# Reading a minibinder's interface with dihydrofolate reductase

One phenylalanine stands out at this site on Streptomyces dihydrofolate reductase, our target. It sits on a helix, where both helices of a 67-residue minibinder and the loop between them converge on it. The wider site mixes nonpolar patches, exposed backbone and charged side chains.

Target sequence: MTFTATVFIGTSLDGYIARPDDDIEWLTSRGERAGDLGFFEFLDSVDAVIMGRNTYDKVAGFGEENWHFGDRHVGVLSTTLPQDADPRITVYRDMDGLVADLDKRGTKHVYPDGGRLIQSFIRAGRIQHFVISVAPVLIGAGHRLFGELLKDVPLRLDSAADAGGGFAQLRYTVET

Starting binder: GLTKEERARKILRDAYHHAMHLIHLVLTQMSASDLFPSADDPRFQKRMKKVMKPAEDKMKRAKKEVQ

This is the structural model for those sequences.
């Protein structure tokens, strides 16, 4: 394996990334006091951002002025998006093809963006690090960060810190 | 400490980073379902505007503080 992949995401204390209707006010209203929770420092370390179709459709619609990925490689994992849809991206049809191309490119650090994509990477055994910012709130229902697994994924705690604004930031490395 | 110019640049940078972080959170976490098919969806636009309001207010305050 020639690259590492890191999950960087916010959750409620009870493990959700969004309400059932995708509302995230519970997160964004609290994040102001915590600043960016280290996001831009993290992004500075990333060579490639991988996203799913739903995330891409929103990124594409924000226009070029909102293309915050800079010169990083951007991949979209989709069975339906045309391969020539956007010159700013590379379209991948499956995880094996994605991994092979990232290895060919000499990619070192990958950021899979979006809950469904994160779960796909976990199931494929392709996540090495988790950085989870836990908001000080229970929301009781919504979309879970983590989905179904075929087997447990053992982790080692690297750190647990007060990140400000009532957030706990947990850093884990996957044990192999 | 920081000079007046350095403090002004930091204040504006922090406001910009806050706005970009909020945009990122919307892209990452408001896409958990297929509810919003594109950024042009009126429901998505309404929520984006609501999420961004504090960042817009912070940018206004930052401009006043550095002026």
């Amino acid at each position: 394996m020639t690259f590492t992949a890191t999950v960087f995401i916010g959750t409620s204390l009870d493990g959700y990334i969004a309400r059932p209707d995708d509302d995230i006010e519970w997160l964004t209203s609290r994040g102001e006091r915590a600043g960016d929770l280290g996001f831009f420092e993290f992004l500075d370390s990333v060579d490639a951002v991988i996203m799913g179709r739903n995330t891409y459709d929103k990124v594409a619609g924000f226009g070029e002025e909102n293309w915050h990925f800079g010169d990083r490689h951007v991949g979209v994992l989709s069975t339906t998006l045309p391969q020539d849809a956007d010159p700013r991206i590379t379209v991948y049809r499956d995880m094996d093809g994605l991994v092979a191309d990232l290895d060919k490119r000499g990619t070192k650090h990958v950021y899979p963006d979006g809950g469904r994509l994160i779960q796909s990477f976990i199931r494929a055994g392709r996540i090495q690090h988790f950085v989870i910012s836990v908001a000080p709130v229970l929301i009781g229902a919504g979309h879970r960060l983590f989905g179904e697994l075929l087997k447990d994924v053992p982790l080692r705690l690297d750190s647990a810190a007060d990140a400000g604004g009532g957030f706990a930031q947990l850093r884990y490395t996957v044990e192999t | 400490g920081l000079t007046k110019e350095e403090r002004a640049r930091k204040i504006l940078r922090d406001a910009y980073h806050h706005a970009m972080h909020l945009i990122h959170l919307v892209l990452t976490q408001m896409s958990a379902s297929d509810l919003f098919p594109s950024a042009d969806d009126p429901r998505f636009q309404k929520r984006m505007k609501k999420v961004m309001k504090p960042a817009e207010d912070k940018m206004k305050r930052a401009k006043k503080e550095v002026q």

Every structure here is computed, and every verdict reflects a predicted interface rather than a measured affinity. Each mutant is made from, and compared with, the best design so far, which we call the baseline. All edits are in the binder.

## F44D

Phe44, on binder helix 2, rests against that phenylalanine, target Phe62, and against target Lys58. Say we engineer F44D into the binder. Gain, loss, or no real change in binding?

Result: A predicted loss. The mutant has no reliable placement on the target, so we cannot read its contacts. Aspartate is probably a poor substitute for a ring covering nonpolar surface. Phe44 stays.

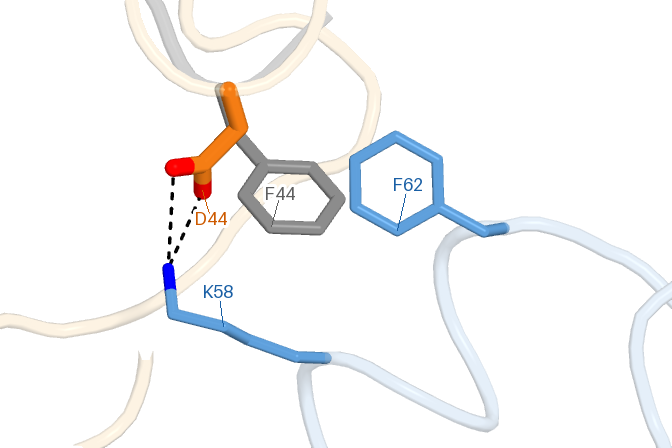
F44D beside target Lys58 and Phe62, with the old side chain gray, the new one orange and target residues blue. Only one of the repeated predictions is pictured each time, with dashes for its possible hydrogen bonds; the text counts only contacts that most of the models share.

## F36D

Phe36, in the binder's loop, lies against target Asp22, and its backbone hydrogen-bonds to target Lys58. Does F36D give the target a stronger partner than the baseline?

Result: No, a weaker one is predicted, and how it would dock is uncertain. Losing the ring while placing one acid near another may be responsible. We keep Phe36.

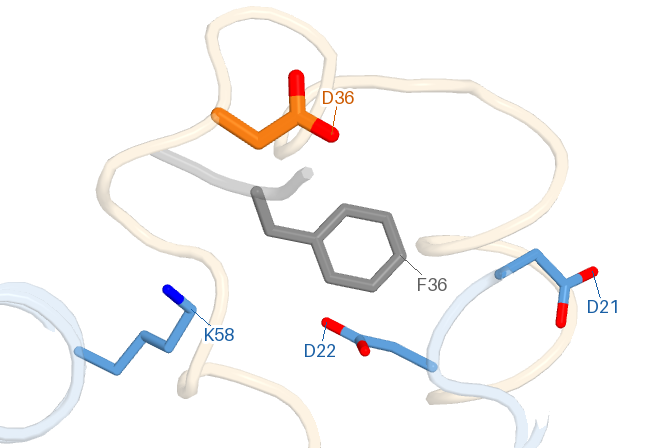
F36D, laid onto the earlier design's pose, with target Asp21, Asp22 and Lys58.

## L25D

Leu25, on binder helix 1, contacts target Leu27 and Thr28. What does L25D do to how well the binder recognises the target?

Result: Predicted recognition looks essentially the same. Asp25 only grazes target Ile24, Leu27 and Thr28, which suggests that the leucine's packing adds little in this design. The baseline is unchanged.

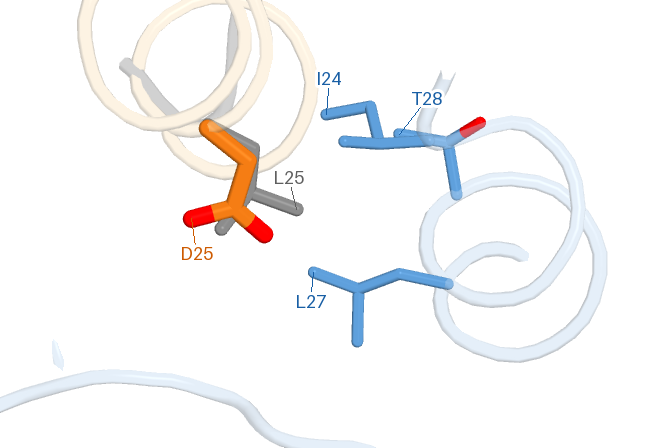
L25D with target Ile24, Leu27 and Thr28.

## P54R

Pro54, within binder helix 2, just reaches target Glu32. Is binding impaired by P54R?

Result: Not at all; predicted binding is greatly enhanced. Arg54 forms salt bridges with target Glu25 and Glu32, and binder Lys50 also pairs with Glu25, although binder Arg47 lets go of target Asp21. A long, positive side chain likely suits this acidic target helix, and removing proline may steady the binder's own helix. This mutant becomes the baseline.

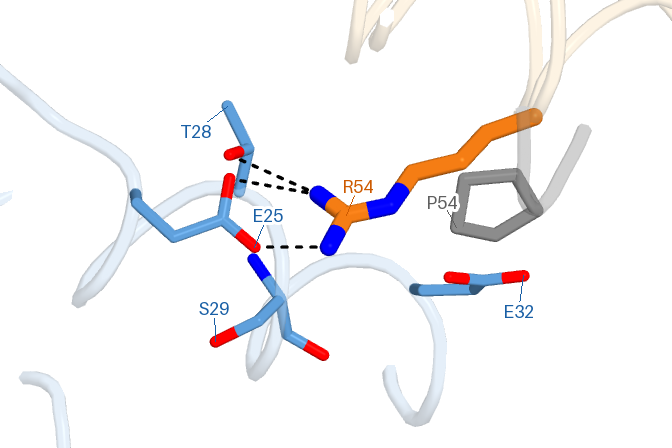
P54R with target Glu25, Thr28, Ser29 and Glu32.

## I23L

Ile23, on binder helix 1, leans on target Phe62. Suppose we swap it for its isomer with I23L. Gain, loss, or no real change?

Result: A computed loss. Leu23 still meets Phe62, but binder Leu22 leaves target Gly31 and binder Ala39 leaves target Lys58. Moving the side chain's branch point may shift how the binder sits. Ile23 stays.

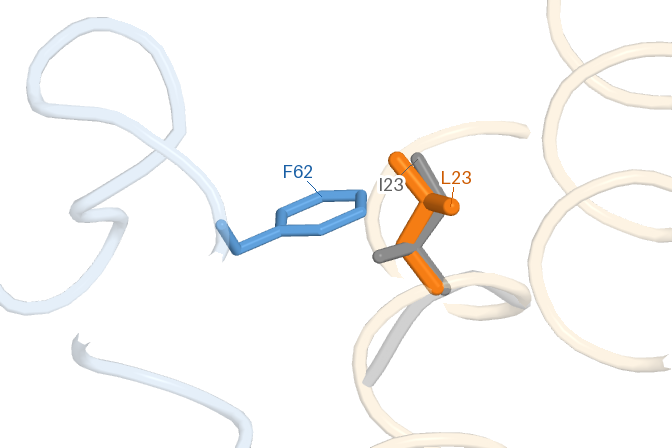
I23L with target Phe62.

## D34Y

Asp34, in the binder's loop, is in only faint contact with target Arg116 in this baseline. Would D34Y make a stronger partner?

Result: No, the prediction is a weaker one. Tyr34 lies against target Asn54 and Arg116, yet the added packing brings no net benefit. A negative charge near that arginine may be worth more than a ring. We keep Asp34.

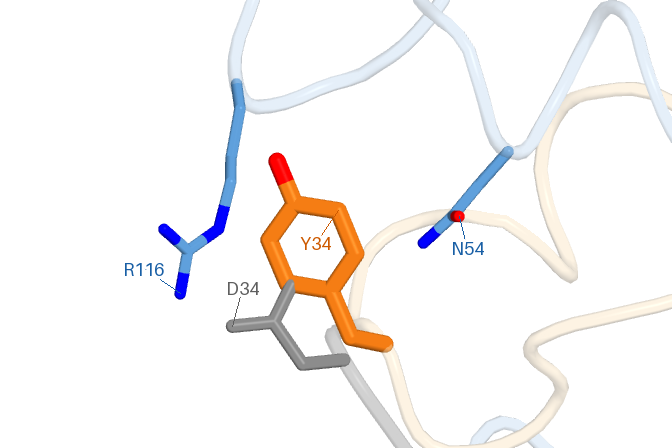
D34Y with target Asn54 and Arg116.

## H18Q

His18, on binder helix 1, hydrogen-bonds to the backbone of target Gly31, Glu32 and Gly35. How does H18Q affect recognition?

Result: Modelled recognition suffers. Gln18 touches Gly35 but makes none of those hydrogen bonds. Although glutamine is also polar, it apparently cannot match the ring's geometry where the target helix gives way to a loop. His18 stays.

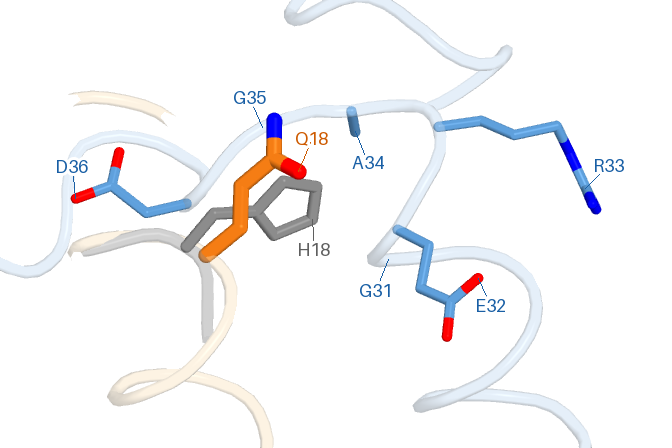
H18Q with the target stretch from Gly31 to Asp36.

## H21Y

His21, on binder helix 1, sits against target Asp36, Leu37 and Phe39 and hydrogen-bonds to the Asp36 backbone. Is binding impaired by H21Y?

Result: No, it is predicted to be enhanced. Tyr21 keeps those neighbours without the hydrogen bond, while binder Lys58 gains a salt bridge to target Glu32. The larger ring may fill this partly nonpolar patch better. H21Y joins the baseline.

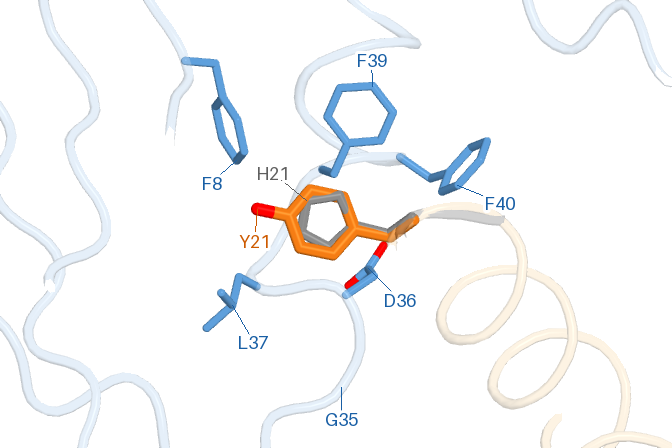
H21Y with target Phe8, Gly35, Asp36, Leu37, Phe39 and Phe40.

## I23A

Binder Ile23 still rests on target Phe62. Say we trim it to a methyl group with I23A. Gain, loss, or no real change?

Result: A predicted loss. Ala23 has no consistent contact with the target, and neighbouring Leu22 shifts from target Gly31 and Glu32 to target Thr28. Taken with I23L, this suggests that both reach and shape matter here. We keep Ile23.

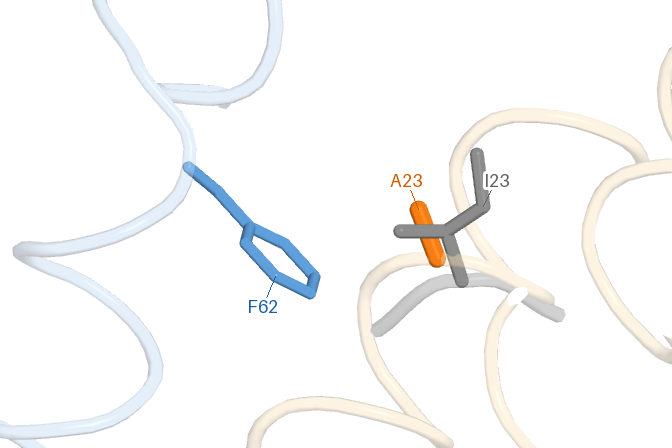
I23A with target Phe62.

## D57R

Asp57, on binder helix 2, makes no lasting contact with the target. Does reversing its charge with D57R give the target a stronger partner?

Result: No, an equivalent one in the prediction. Arg57 merely brushes target Glu32, so the charges are complementary but perhaps too loosely paired to help. The baseline stays as it is.

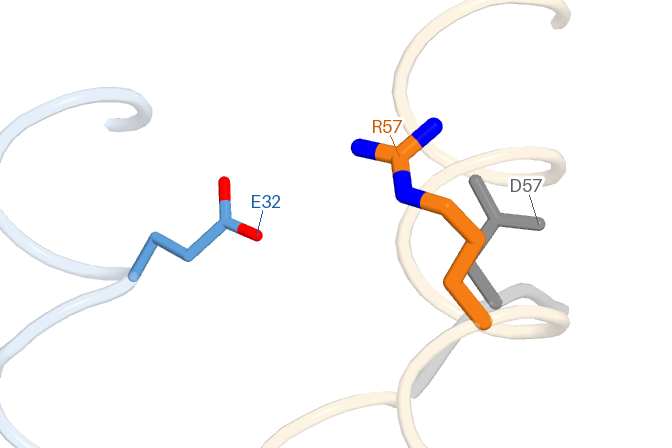
D57R with target Glu32.

## F36D and R47K

Binder Phe36 now lies against target Asn54, while Arg47, on helix 2, forms salt bridges with target Asp23 and Glu25. What do F36D and R47K together do to recognition?

Result: Recognition is predicted to suffer. The binder's new Asp36 finds no stable partner. Lys47 keeps the Glu25 bridge and hydrogen-bonds to target Thr28, but loses Asp23. Either edit could contribute, and this mutant cannot separate them. Neither is kept.

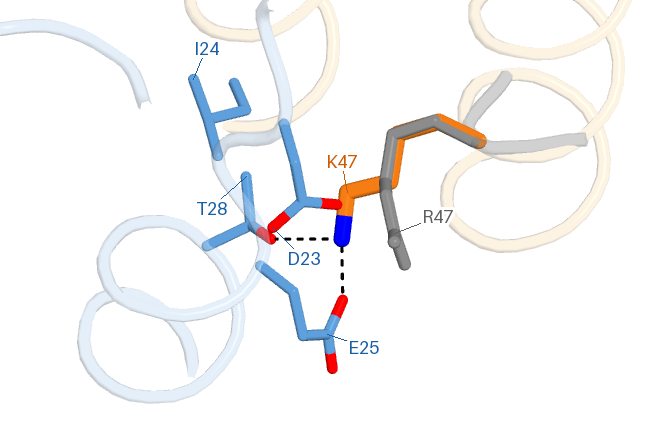
R47K with target Asp23, Ile24, Glu25 and Thr28.

## H24I and L27Y

On binder helix 1, His24 touches target Phe39 and hydrogen-bonds to target His68, Tyr111 and Asp113. Binder Leu27 nestles against target Lys58, Val59 and Phe62. Is binding impaired by H24I with L27Y?

Result: Yes, computed binding is impaired. Tyr27 keeps the leucine's neighbours, and the new Ile24 meets target Phe39, Phe40 and His68 without hydrogen bonds. Binder His18 also loses its bonds to the target backbone. The missing polar contacts are a plausible cause, though neither edit is tested alone. Both are dropped.

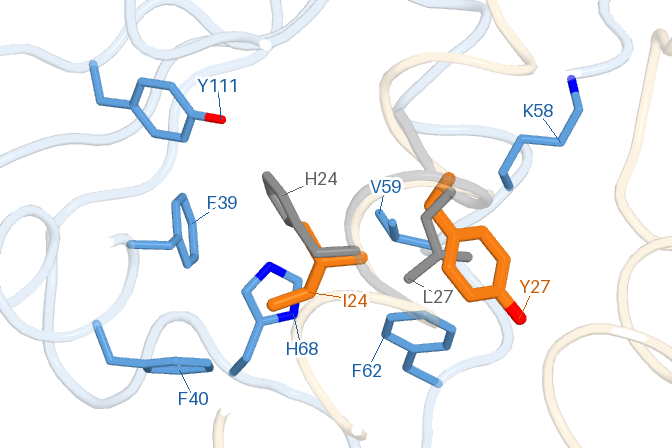
H24I and L27Y with target Phe39, Phe40, Lys58, Val59, Phe62, His68 and Tyr111.

## H24Y and L25F

Binder His24 bonds to target His68, Tyr111 and Asp113, and the adjacent Leu25 contacts target Leu27 and Thr28. Say we introduce H24Y and L25F. Gain, loss, or no real change?

Result: A large predicted loss, with no trustworthy bound arrangement to inspect. Two bulkier rings side by side may crowd helix 1 out of the site, but we cannot assign the effect to either one. The baseline stands.

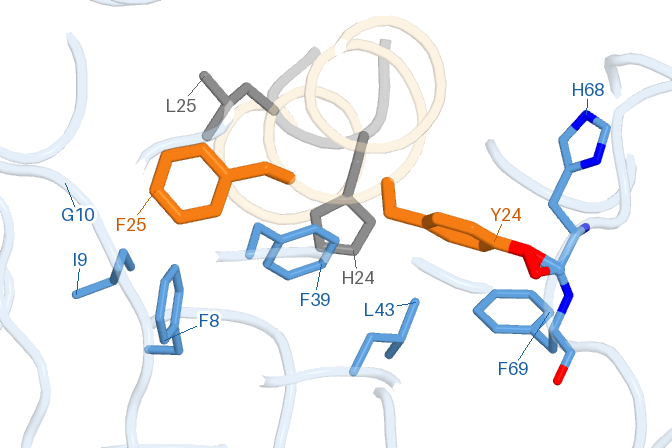
H24Y and L25F with target Phe8, Ile9, Gly10, Phe39, Leu43, His68 and Phe69.

## S31H

Ser31, at the start of the binder's loop, touches target Asn54 and hydrogen-bonds to target Thr55. Does S31H offer the target a stronger partner?

Result: No, it is expected to be weaker. His31 trades those contacts for packing against target Lys58. The serine probably fits a tight polar spot that a ring cannot use. Ser31 stays.

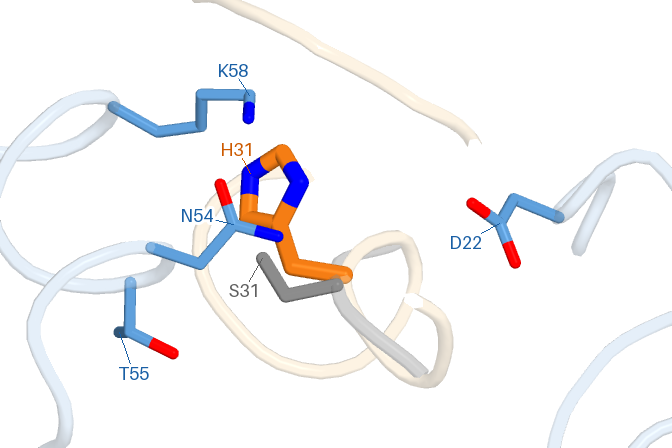
S31H with target Asp22, Asn54, Thr55 and Lys58.

## F36D in the current baseline

With P54R and H21Y in place, the binder's loop residue Phe36 rests on target Asn54. How does F36D alone affect recognition in this setting?

Result: Predicted recognition suffers. Binder Asp36 hydrogen-bonds to Asn54 and forms a salt bridge with target Lys58, but it also sits near the like charge of target Asp22. Repulsion or loss of the ring may outweigh the new bonds, and every mutant carrying this edit falls below its baseline. We keep Phe36.

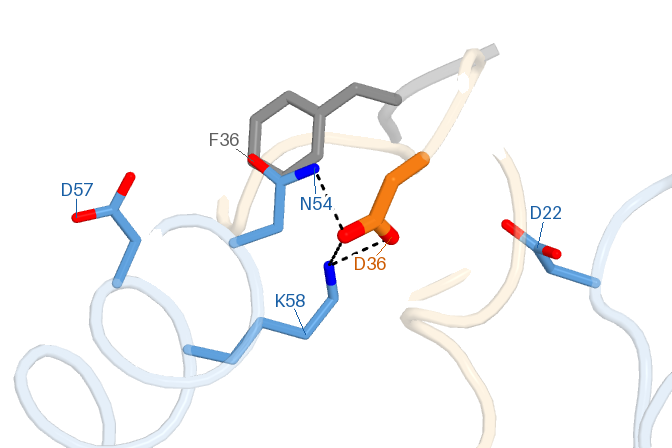
F36D with target Asp22, Asn54, Asp57 and Lys58.

## V26G and D57R

Val26, on binder helix 1, skims target Ile24 and Thr28, while binder Asp57 on helix 2 has no regular target partner. Is binding impaired by V26G with D57R?

Result: Not at all; modelled binding is enhanced. Gly26 only grazes Ile24, but Arg57 now forms a salt bridge with target Glu32, and the binder's loop gains contacts with target Asp21, Lys58 and Gly61. D57R alone makes little difference on this same baseline, so V26G appears to matter, by itself or together with the arginine. Removing the valine may let the binder settle differently. Both edits enter the baseline.

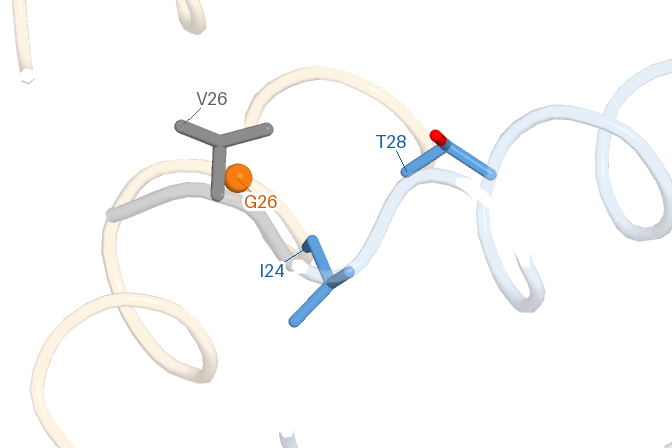
V26G with target Ile24 and Thr28.

## K58V

The binder's own Lys58, on helix 2, now hydrogen-bonds to the backbone of target Glu32. Say we engineer in K58V. Gain, loss, or no real change?

Result: A predicted gain. Val58 hardly reaches Glu32, so its own contacts do not explain the improvement. Binder Arg61, however, gains a salt bridge to that glutamate, perhaps because the lysine is out of its way. K58V is carried forward.

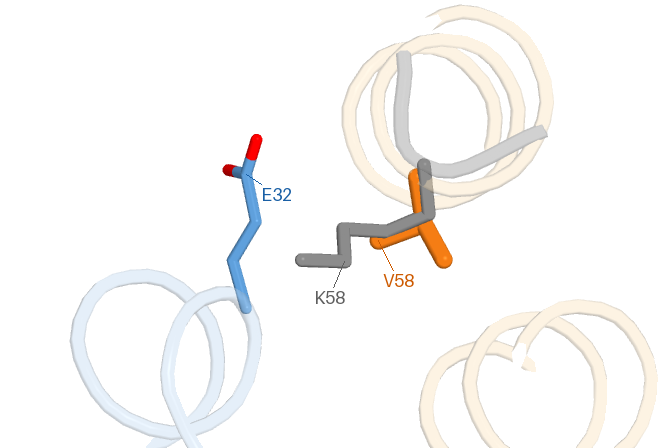
K58V with target Glu32.

## What this target wants from a binder

The best design overall carries H21Y, V26G, P54R, D57R and K58V. Its interface is modelled with confidence, and its predicted binding ranks far above that of the start.

Final binder: GLTKEERARKILRDAYHHAMYLIHLGLTQMSASDLFPSADDPRFQKRMKKVMKRAERVMKRAKKEVQ

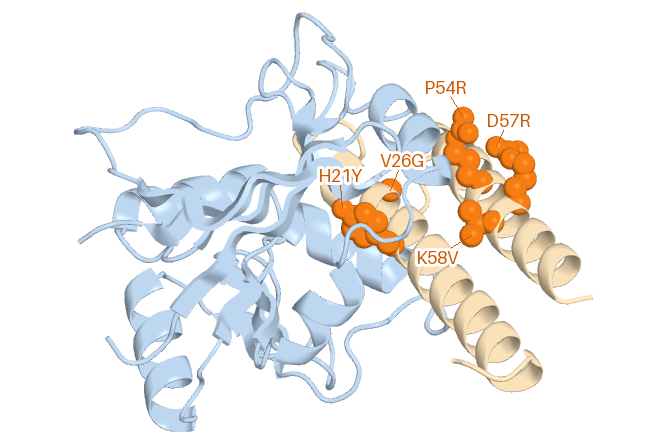
The whole final complex, with the target pale blue, the binder pale orange and the side chains that differ from the start as orange spheres.

On binder helix 1, the predictions favor histidine at 18 to bond with the target backbone, tyrosine at 21 against target Phe8, Leu37 and Phe39, and isoleucine at 23, which ends up against target Asn66. They also favor keeping His24 among target His68, Tyr111 and Asp113, though that evidence comes from paired edits. Glycine at 26 is favored in the company of Arg57.

In the binder's loop, they favor a small polar serine at 31, an acid at 34 facing target Arg116, and phenylalanine over aspartate at 36. On helix 2, they favor Phe44 against target Lys58 and arginines at 54, 57 and 61 around target Glu32, with Arg54 also reaching target Glu25. Placement seems to count for more than total charge, since valine outranks lysine at binder position 58.

The predictions argue against acids at binder positions 36 and 44, proline at 54, rings at 31 and 34, and enlarging 24 and 25 together.